The target is WYL domain-containing protein: MLGLFKRSIESKQKIIIFYIDSDNKLTERYIRVIEIKENSILAYCFYRKQVRTFNMENILSAGKVRKKVVS

The starting antibody Fv, numbered sequentially along each chain: VH: QVQLVQSGAEVKKPGASVKVSCKASGYDFDDYNIHWVRQAPGQGLEWMGRIHPRINYIKYAPRLQDRVTMTRDTSTSTVYMELSSLRSEDTAVYYCARSKLKPDPDDDDEMYWGQGTTVTVSS VL: DVVMTQSPLSLPVTLGQPASISCKSSQSLESSDGDLYLNWFQQRPGQSPRRLIYKASNRDSGVPDRFSGSGSGTDFTLKISRVEAEDVGVYYCMQDKFGTDTFGQGTRLEIK

Computed backbone of the complex, before any changes:
């Protein structure tokens, strides 16, 4: 996970995270990582159009953004 | 085209288990949740649970969590719902449905449903 | 558990007239980010359910604009501006805020 966050910072690459919110709901977030902190990341959240802090313990998985199948 | 094709009707005795399959096609299986929803004869819809196949993240309805198990096989794009310790009250049509939590507010989240699987529990 | 209560449970309507269905939740469906986690479903006789509305007011693809959703907090409404014969069926609200989902008991819409 940290390697992907570092590449997101360096290349300004949009990534997806699977994040557990305060209501204990799984969410999918498109983000661009700004800074890696000890227990969190600071990132621009594309859905909310703002910078947010995401707690590391609530990030279940991260990956590259996949394109939709158009058919 | 997006399709969810479910396994055929089942007749079971009380105390048995049933395993219903839901085979997905026409889209990237890993990117969408699969829900299970059932409907007893003449009754409303009851949400049973949801699985995210990419990360194998599963939530069950609290009332059913002791008896329901959801699994997936990514190689065949198939989700399974197994209900154990069957009772006559479990007689219902069982539906699978796909959905997506939108990472982008501009994305469309089209919801598709399987055809339903009738499970009858009788002595 | 979140309880979803619909009214009326039976709704006879004259063709071409408006219809309105209420859904109340036992807990607020508003997220801290302002989203409303309330959905509306239609089930025509003998068919699988179909989602009409998500996030309280957004129509799903292919849903006619005579269907609209509104509300906030715990109180939500589905409206049909002009009922057509194809609208016969049962309508369900559903919350998806809390990691587990809950349907209302349903509203049967019939043509008088």
């Amino acid at each position: 996970m940290l390697g992907l966050f570092k590449r997101s910072i360096e290349s300004k690459q949009k990534i997806i995270i699977f994040y557990i919110d305060s209501d204990n709901k799984l969410t999918e977030r498109y983000i661009r990582v700004i800074e890696i902190k000890e227990n969190s990341i600071l990132a621009y959240c594309f859905y909310r159009k703002q910078v947010r802090t995401f707690n590391m313990e609530n990030i279940l998985s991260a990956g590259k953004v996949r394109k939709k199948v158009v058919s | 085209q997006v399709q969810l094709v479910q396994s055929g009707a089942e007749v079971k005795k009380p105390g048995a288990s049933v395993k219903v399959s839901c085979k997905a096609s026409g889209y990237d299986f890993d990117d969408y949740n699969i829900h299970w929803v059932r409907q007893a004869p003449g009754q409303g819809l009851e949400w049973m649970g949801r699985i995210h196949p990419r990360i194998n993240y599963i939530k069950y309805a609290p009332r059913l969590q002791d008896r329901v198990t959801m699994t997936r096989d990514t190689s065949t794009s198939t989700v399974y719902m197994e209900l154990s310790s069957l009772r006559s009250e479990d007689t219902a049509v069982y539906y699978c449905a796909r959905s997506k939590l939108k990472p982008d507010p501009d994305d469309d989240d089209e919801m598709y449903w399987g055809q339903g699987t009738t499970v009858t529990v009788s002595s | 558990d979140v309880v979803m209560t619909q009214s009326p449970l039976s709704l006879p309507v004259t063709l071409g007239q408006p219809a309105s269905i209420s859904c109340k939740s036992s807990q607020s469906l508003e997220s801290s980010d302002g989203d409303l986690y309330l959905n509306w479903f239609q089930q025509r006789p003998g068919q699988s359910p179909r989602r009409l509305i998500y996030k309280a007011s957004n129509r799903d693809s292919g849903v006619p604009d005579r269907f609209s959703g509104s509300g906030s907090g715990t109180d939500f409404t589905l409206k049909i501006s002009r009922v057509e014969a194809e609208d016969v069926g049962v309508y369900y609200c559903m919350q998806d805020k809390f990691g587990t989902d809950t349907f209302g008991q349903g509203t049967r819409l019939e043509i008088k």

Every structure here is predicted, and every verdict on binding is computed from those structures rather than measured.

Heavy-chain Asp104, in CDR-H3, rests against the target's Tyr30. Does the Asp104Ser variant hold on to the target more tightly?

Result: Seemingly not; its predicted grip stays similar. Serine only grazes target Tyr47, and heavy-chain Asp31 loses its salt bridge to target Arg66. The aspartate at 104 appears dispensable, and the start remains the running best.

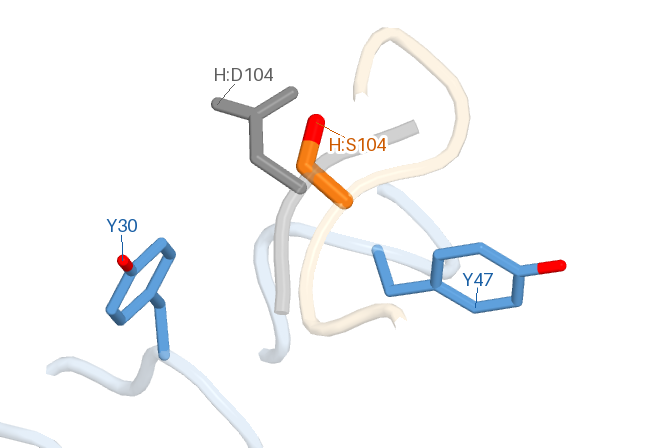
Heavy-chain Asp104Ser, with the old side chain gray, the new one orange, and target Tyr30 and Tyr47 blue. Throughout, dashed lines are the polar contacts of just the one model drawn; only those that persist from model to model count as bonds in the text.

Heavy-chain Tyr57, in CDR-H2, lies against target Ile20, Leu26 and Leu60; heavy-chain Lys102 brushes target Tyr47; light-chain Ser31 has no steady contact. Is combining heavy-chain Tyr57Asp and Lys102Glu with light-chain Ser31Asp enhancing, neutral or detrimental?

Result: Strongly detrimental in the prediction, and the design is dropped. No reliable bound arrangement emerges. Replacing an aromatic ring with a charge on a hydrophobic patch is a plausible cause, though this design cannot separate the mutations.

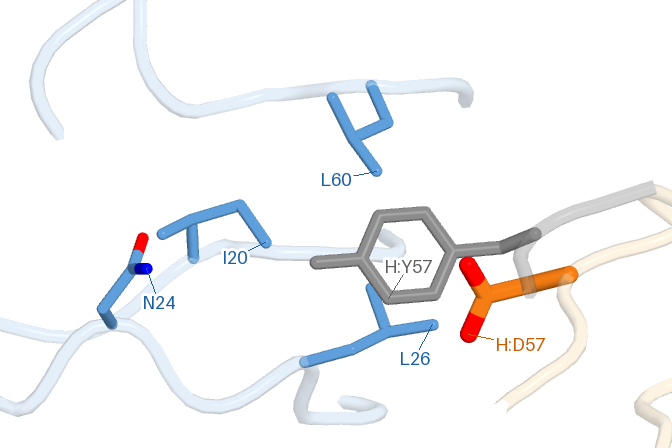
Heavy-chain Tyr57Asp with target Ile20, Leu26 and Leu60.

In CDR-H3, Lys102 brushes target Tyr47, Pro103 meets target Glu28 and Tyr30, and Asp104 shares that Tyr30. With heavy-chain Lys102Pro, Pro103Gly and Asp104Ser together, does binding drop?

Result: No, predicted binding climbs, and this becomes the running best. Pro102 settles against target Lys25 and Thr27 and forms a backbone-to-backbone hydrogen bond with target Glu28, while Gly103 and Ser104 touch only lightly. Heavy-chain Lys100 gains a salt bridge to that glutamate and Leu101 reaches target Phe18, although light-chain Asp96 loses a hydrogen bond to target Lys25. Together, the mutations probably reshape the loop to fit along the target's strand.

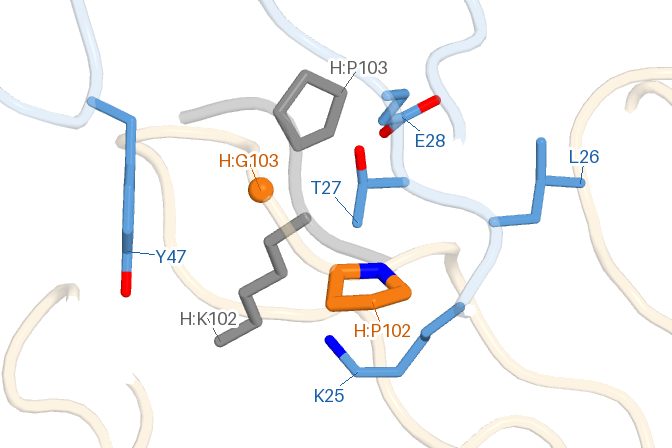
Heavy-chain Lys102Pro and Pro103Gly, the old binder overlaid on the new pose, with target Lys25, Thr27 and Glu28.

Light-chain Asp33, in CDR-L1, leans on target Arg48 and forms a salt bridge with it. Is the Asp33Glu variant a stronger binder?

Result: No, it is predicted to bind about as well, so aspartate stays. The longer acid bridges target Arg29, Arg48 and Arg52, but the added pairings bring no clear benefit, perhaps because a more flexible side chain costs more to hold still.

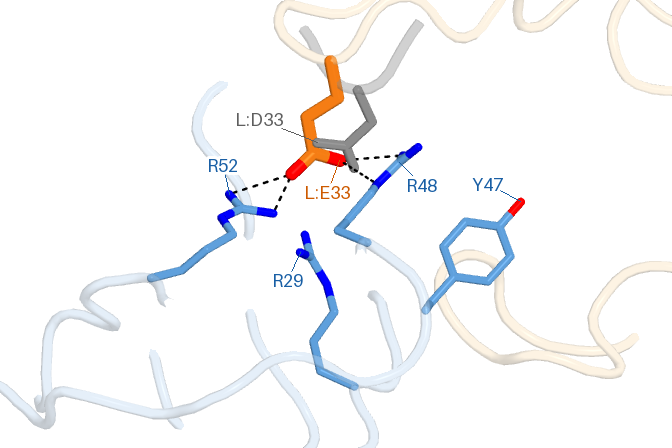
Light-chain Asp33Glu with target Arg29, Arg48 and Arg52.

Heavy-chain Leu101 nestles against target Phe18, Leu26 and Glu28; light-chain Asp33 pairs with target Arg48, and light-chain Asp35 skims target Tyr47. Does heavy-chain Leu101Tyr with light-chain Asp33Lys and Asp35Phe give a tighter hold?

Result: Seemingly not; the modelled grip loosens sharply, and none is kept. Tyr101 and Phe35 hardly reach the target, Lys33 pairs with target Asp21 but sits near target Arg29, and heavy-chain Pro102 loses its backbone hydrogen bond. Crowding at 101 or the removal of acids facing a basic patch could be responsible.

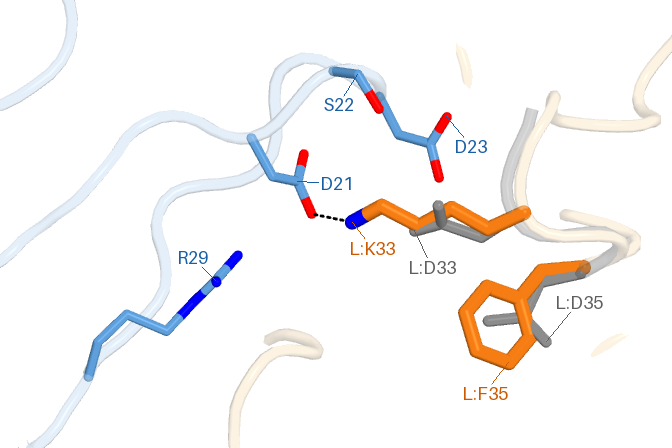
Light-chain Asp33Lys and Asp35Phe, the old binder overlaid on the new pose, with target Asp21, Asp23 and Arg29.

Light-chain Ser31, in CDR-L1, has no lasting partner on the target. How would you classify Ser31Asp alone: enhancing, neutral or detrimental?

Result: Enhancing, by prediction, and it joins the running best. The aspartate forms a salt bridge with target Arg48, likely improving the charge match of this acidic loop, although heavy-chain Pro102 slips off target Thr27. The earlier failure involving Ser31Asp therefore probably comes from the accompanying heavy-chain mutations.

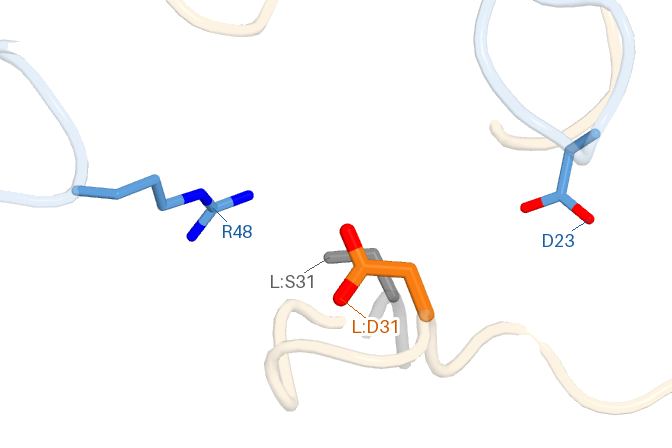
Light-chain Ser31Asp with target Asp23 and Arg48.

Heavy-chain Asp107, in CDR-H3, just reaches target Tyr47. Judge the Asp107Phe variant: does binding drop?

Result: No, computed binding holds steady, and the running best stands. The ring finds no stable contact, so it seems to have nothing to contribute. Elsewhere, heavy-chain Asp31 gains a salt bridge to target Arg66 while heavy-chain Asp109 loses one to target Lys68.

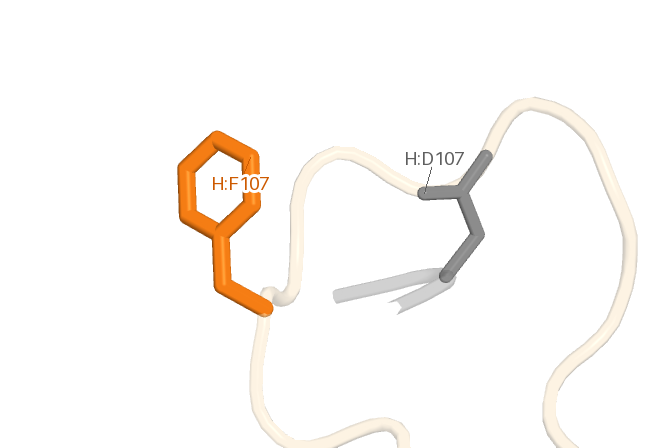
Heavy-chain Asp107Phe, the old binder overlaid on the new pose, with no target residue near enough to draw.

Heavy-chain Asp31, in CDR-H1, lightly touches target Glu28 and Arg66. Is the Asp31Lys variant a stronger binder?

Result: No, it is predicted to be weaker, and is set aside. Lysine only grazes target Glu28 and Tyr30, and the salt bridges from heavy-chain Lys100 to target Glu28 and heavy-chain Asp109 to target Lys68 disappear. Reversing a charge near Arg66 may unsettle the surrounding pairs.

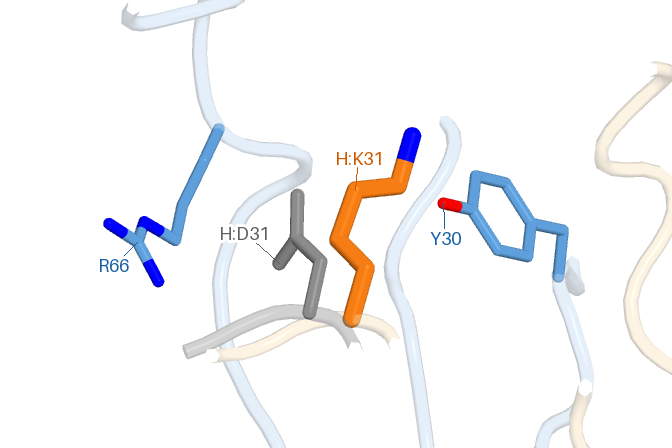
Heavy-chain Asp31Lys with target Tyr30 and Arg66.

In the running best, light-chain Asp35 forms a salt bridge with target Arg48. Does the Asp35Tyr variant hold on more tightly?

Result: Seemingly not; its predicted grip loosens, so aspartate remains. Tyrosine lies against target Tyr47 and Arg48, but the bridge is gone, and light-chain Tyr37 and Lys97 lose touch with target Lys25 and Asp23, respectively. Charge appears to matter more than bulk here.

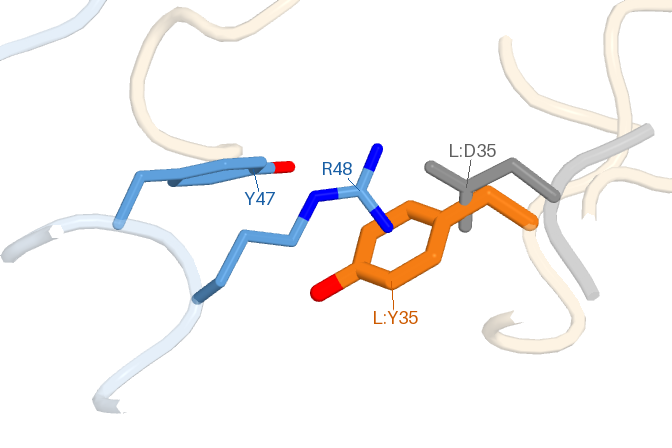
Light-chain Asp35Tyr with target Tyr47 and Arg48.

Heavy-chain Asp109, in CDR-H3, pairs with target Lys68. Is the effect of Asp109Glu enhancing, neutral or detrimental?

Result: Neutral, as computed, and it is not adopted. Glutamate makes the same salt bridge, suggesting that either length of acid serves.

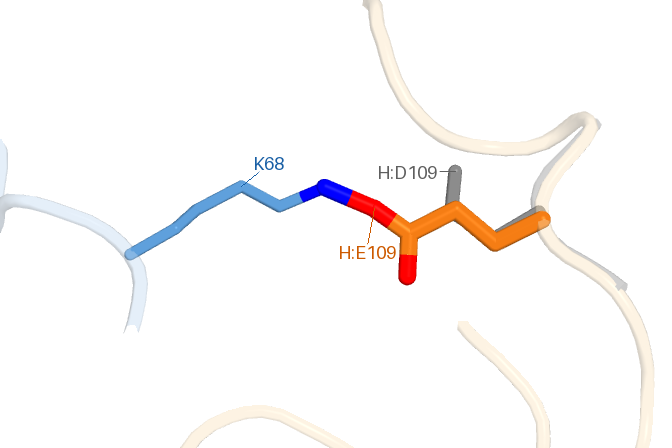
Heavy-chain Asp109Glu with target Lys68.

Heavy-chain Asp28, in CDR-H1, makes only glancing contact with target Arg66. Judge heavy-chain Asp28Glu: does binding drop?

Result: No, it holds steady in the prediction, leaving the running best unchanged. The longer side chain forms a salt bridge with that arginine, but competition from water may leave such a pair worth little.

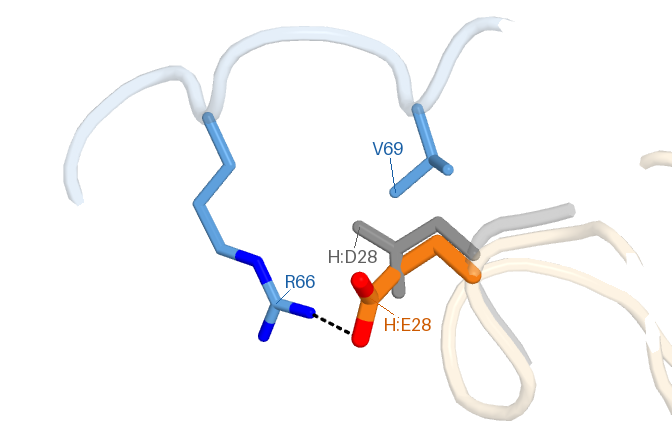
Heavy-chain Asp28Glu with target Arg66 and Val69.

Heavy-chain Ser104 now sits against target Glu28 and Tyr30, its backbone hydrogen-bonded to the glutamate's backbone. Is the reversion Ser104Asp a stronger binder?

Result: No, it is predicted to be far weaker, so serine stays. Aspartate touches target Glu28, Tyr30 and Tyr47, but the backbone bond vanishes, heavy-chain Pro105 shifts from target Tyr30 to Tyr47, and heavy-chain Asp109 loses its bridge. Since these two residues perform alike in the starting design, the reshaped loop probably creates the preference, perhaps by holding position 104 against the target's negative Glu28.

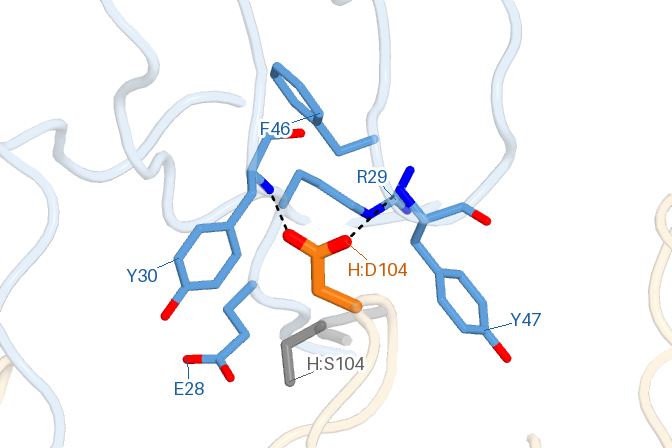
Heavy-chain Ser104Asp with target Glu28, Tyr30 and Tyr47.

Heavy-chain Tyr32, in CDR-H1, merely brushes target Lys68. Does the Tyr32Glu variant grip the target more tightly?

Result: Seemingly not; its modelled hold loosens, and tyrosine is retained. Glutamate finds no steady partner, and heavy-chain Lys100 and Asp109 both lose their salt bridges. The ring may help support CDR-H3 despite touching the target so little.

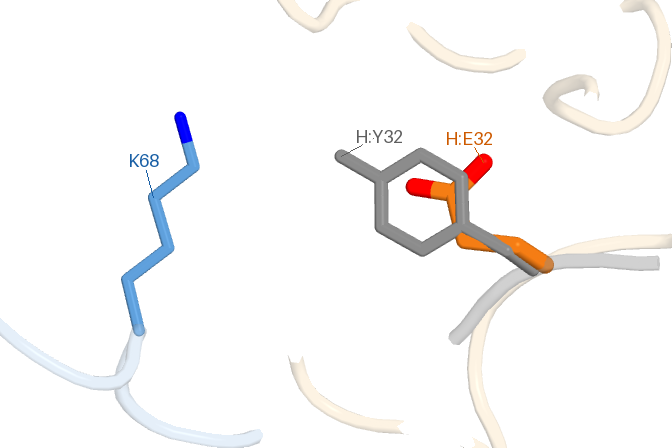
Heavy-chain Tyr32Glu with target Lys68.

Heavy-chain Asp30, also in CDR-H1, has a salt bridge to target Arg66. Would you call Asp30Ile enhancing, neutral or detrimental?

Result: Neutral for predicted affinity, and it is not carried forward. Isoleucine rests against the arginine while heavy-chain Asp31 takes up the bridge, so neighbouring acids seem able to cover for one another.

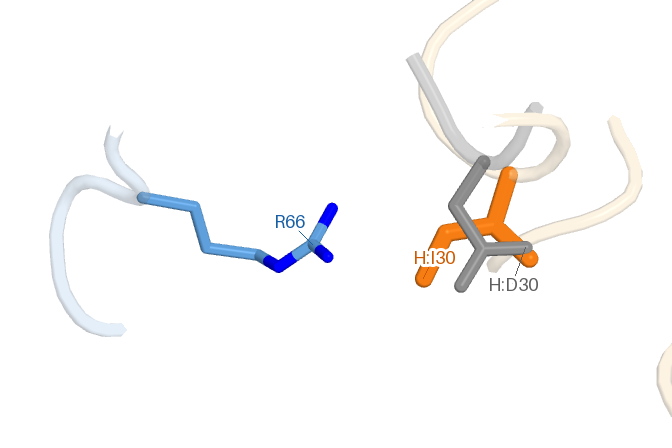
Heavy-chain Asp30Ile with target Arg66.

Heavy-chain His52, in CDR-H2, contacts target Phe18. Judge the His52Phe variant: does binding drop?

Result: No, predicted binding climbs, making this the running best. Phenylalanine meets both target Phe18 and Leu26. In the heavy chain, Ile55 moves from target Phe18 to Leu60, Pro102 regains target Thr27, and Asp31 bridges to target Arg66. A nonpolar ring likely suits this hydrophobic patch better than polar histidine.

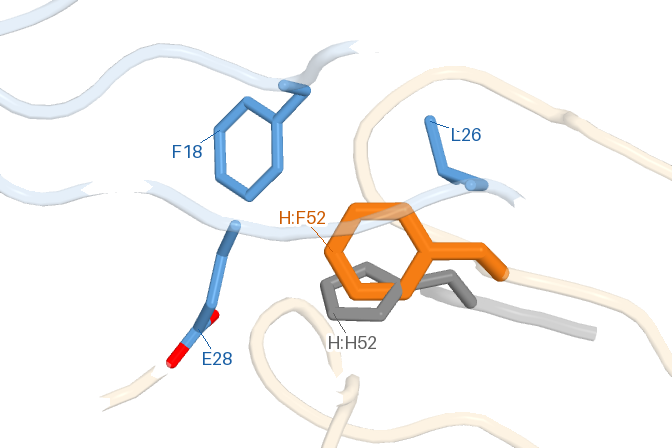
Heavy-chain His52Phe with target Phe18, Leu26 and Glu28.

The overall best design, predicted to bind far better than the start, carries heavy-chain His52Phe, Lys102Pro, Pro103Gly and Asp104Ser with light-chain Ser31Asp: VH: QVQLVQSGAEVKKPGASVKVSCKASGYDFDDYNIHWVRQAPGQGLEWMGRIFPRINYIKYAPRLQDRVTMTRDTSTSTVYMELSSLRSEDTAVYYCARSKLPGSPDDDDEMYWGQGTTVTVSS VL: DVVMTQSPLSLPVTLGQPASISCKSSQSLEDSDGDLYLNWFQQRPGQSPRRLIYKASNRDSGVPDRFSGSGSGTDFTLKISRVEAEDVGVYYCMQDKFGTDTFGQGTRLEIK

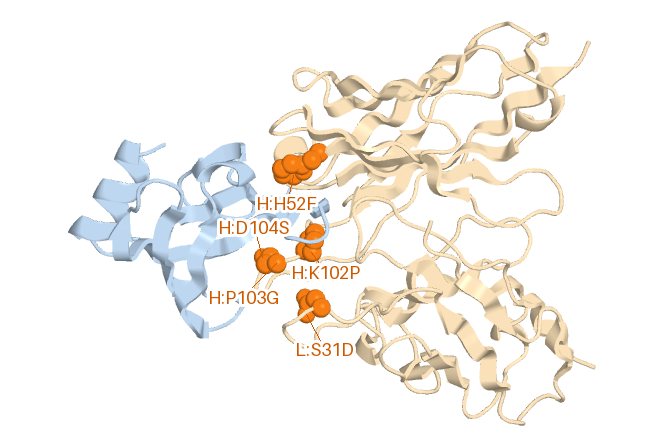
The final complex, with the target pale blue, the binder pale orange and the mutated side chains as orange spheres.

So what does this target want? The predictions favor hydrophobic and aromatic side chains at heavy-chain 52, 55, 57 and 101, covering the strand residues Phe18, Ile20, Leu26 and Leu60 of the target. They favor a CDR-H3 with Pro102, Gly103 and Ser104 together, its backbone bonded to target Glu28 and its Lys100 paired with that residue's charge. Around this core they favor acids: light-chain 31, 33 and 35 facing the target's Arg48 and Arg52 patch, heavy-chain 109 facing target Lys68, and some CDR-H1 acid near target Arg66.

They disfavor aspartate at heavy-chain 104 in the reshaped loop, lysine at heavy-chain 31, glutamate in place of heavy-chain Tyr32, and tyrosine at light-chain 35. A charge at heavy-chain 57, extra bulk at heavy-chain 101 and lysine at light-chain 33 are suspect, though seen only alongside other mutations. Simply lengthening an acid brings no predicted gain, even when it adds a salt bridge.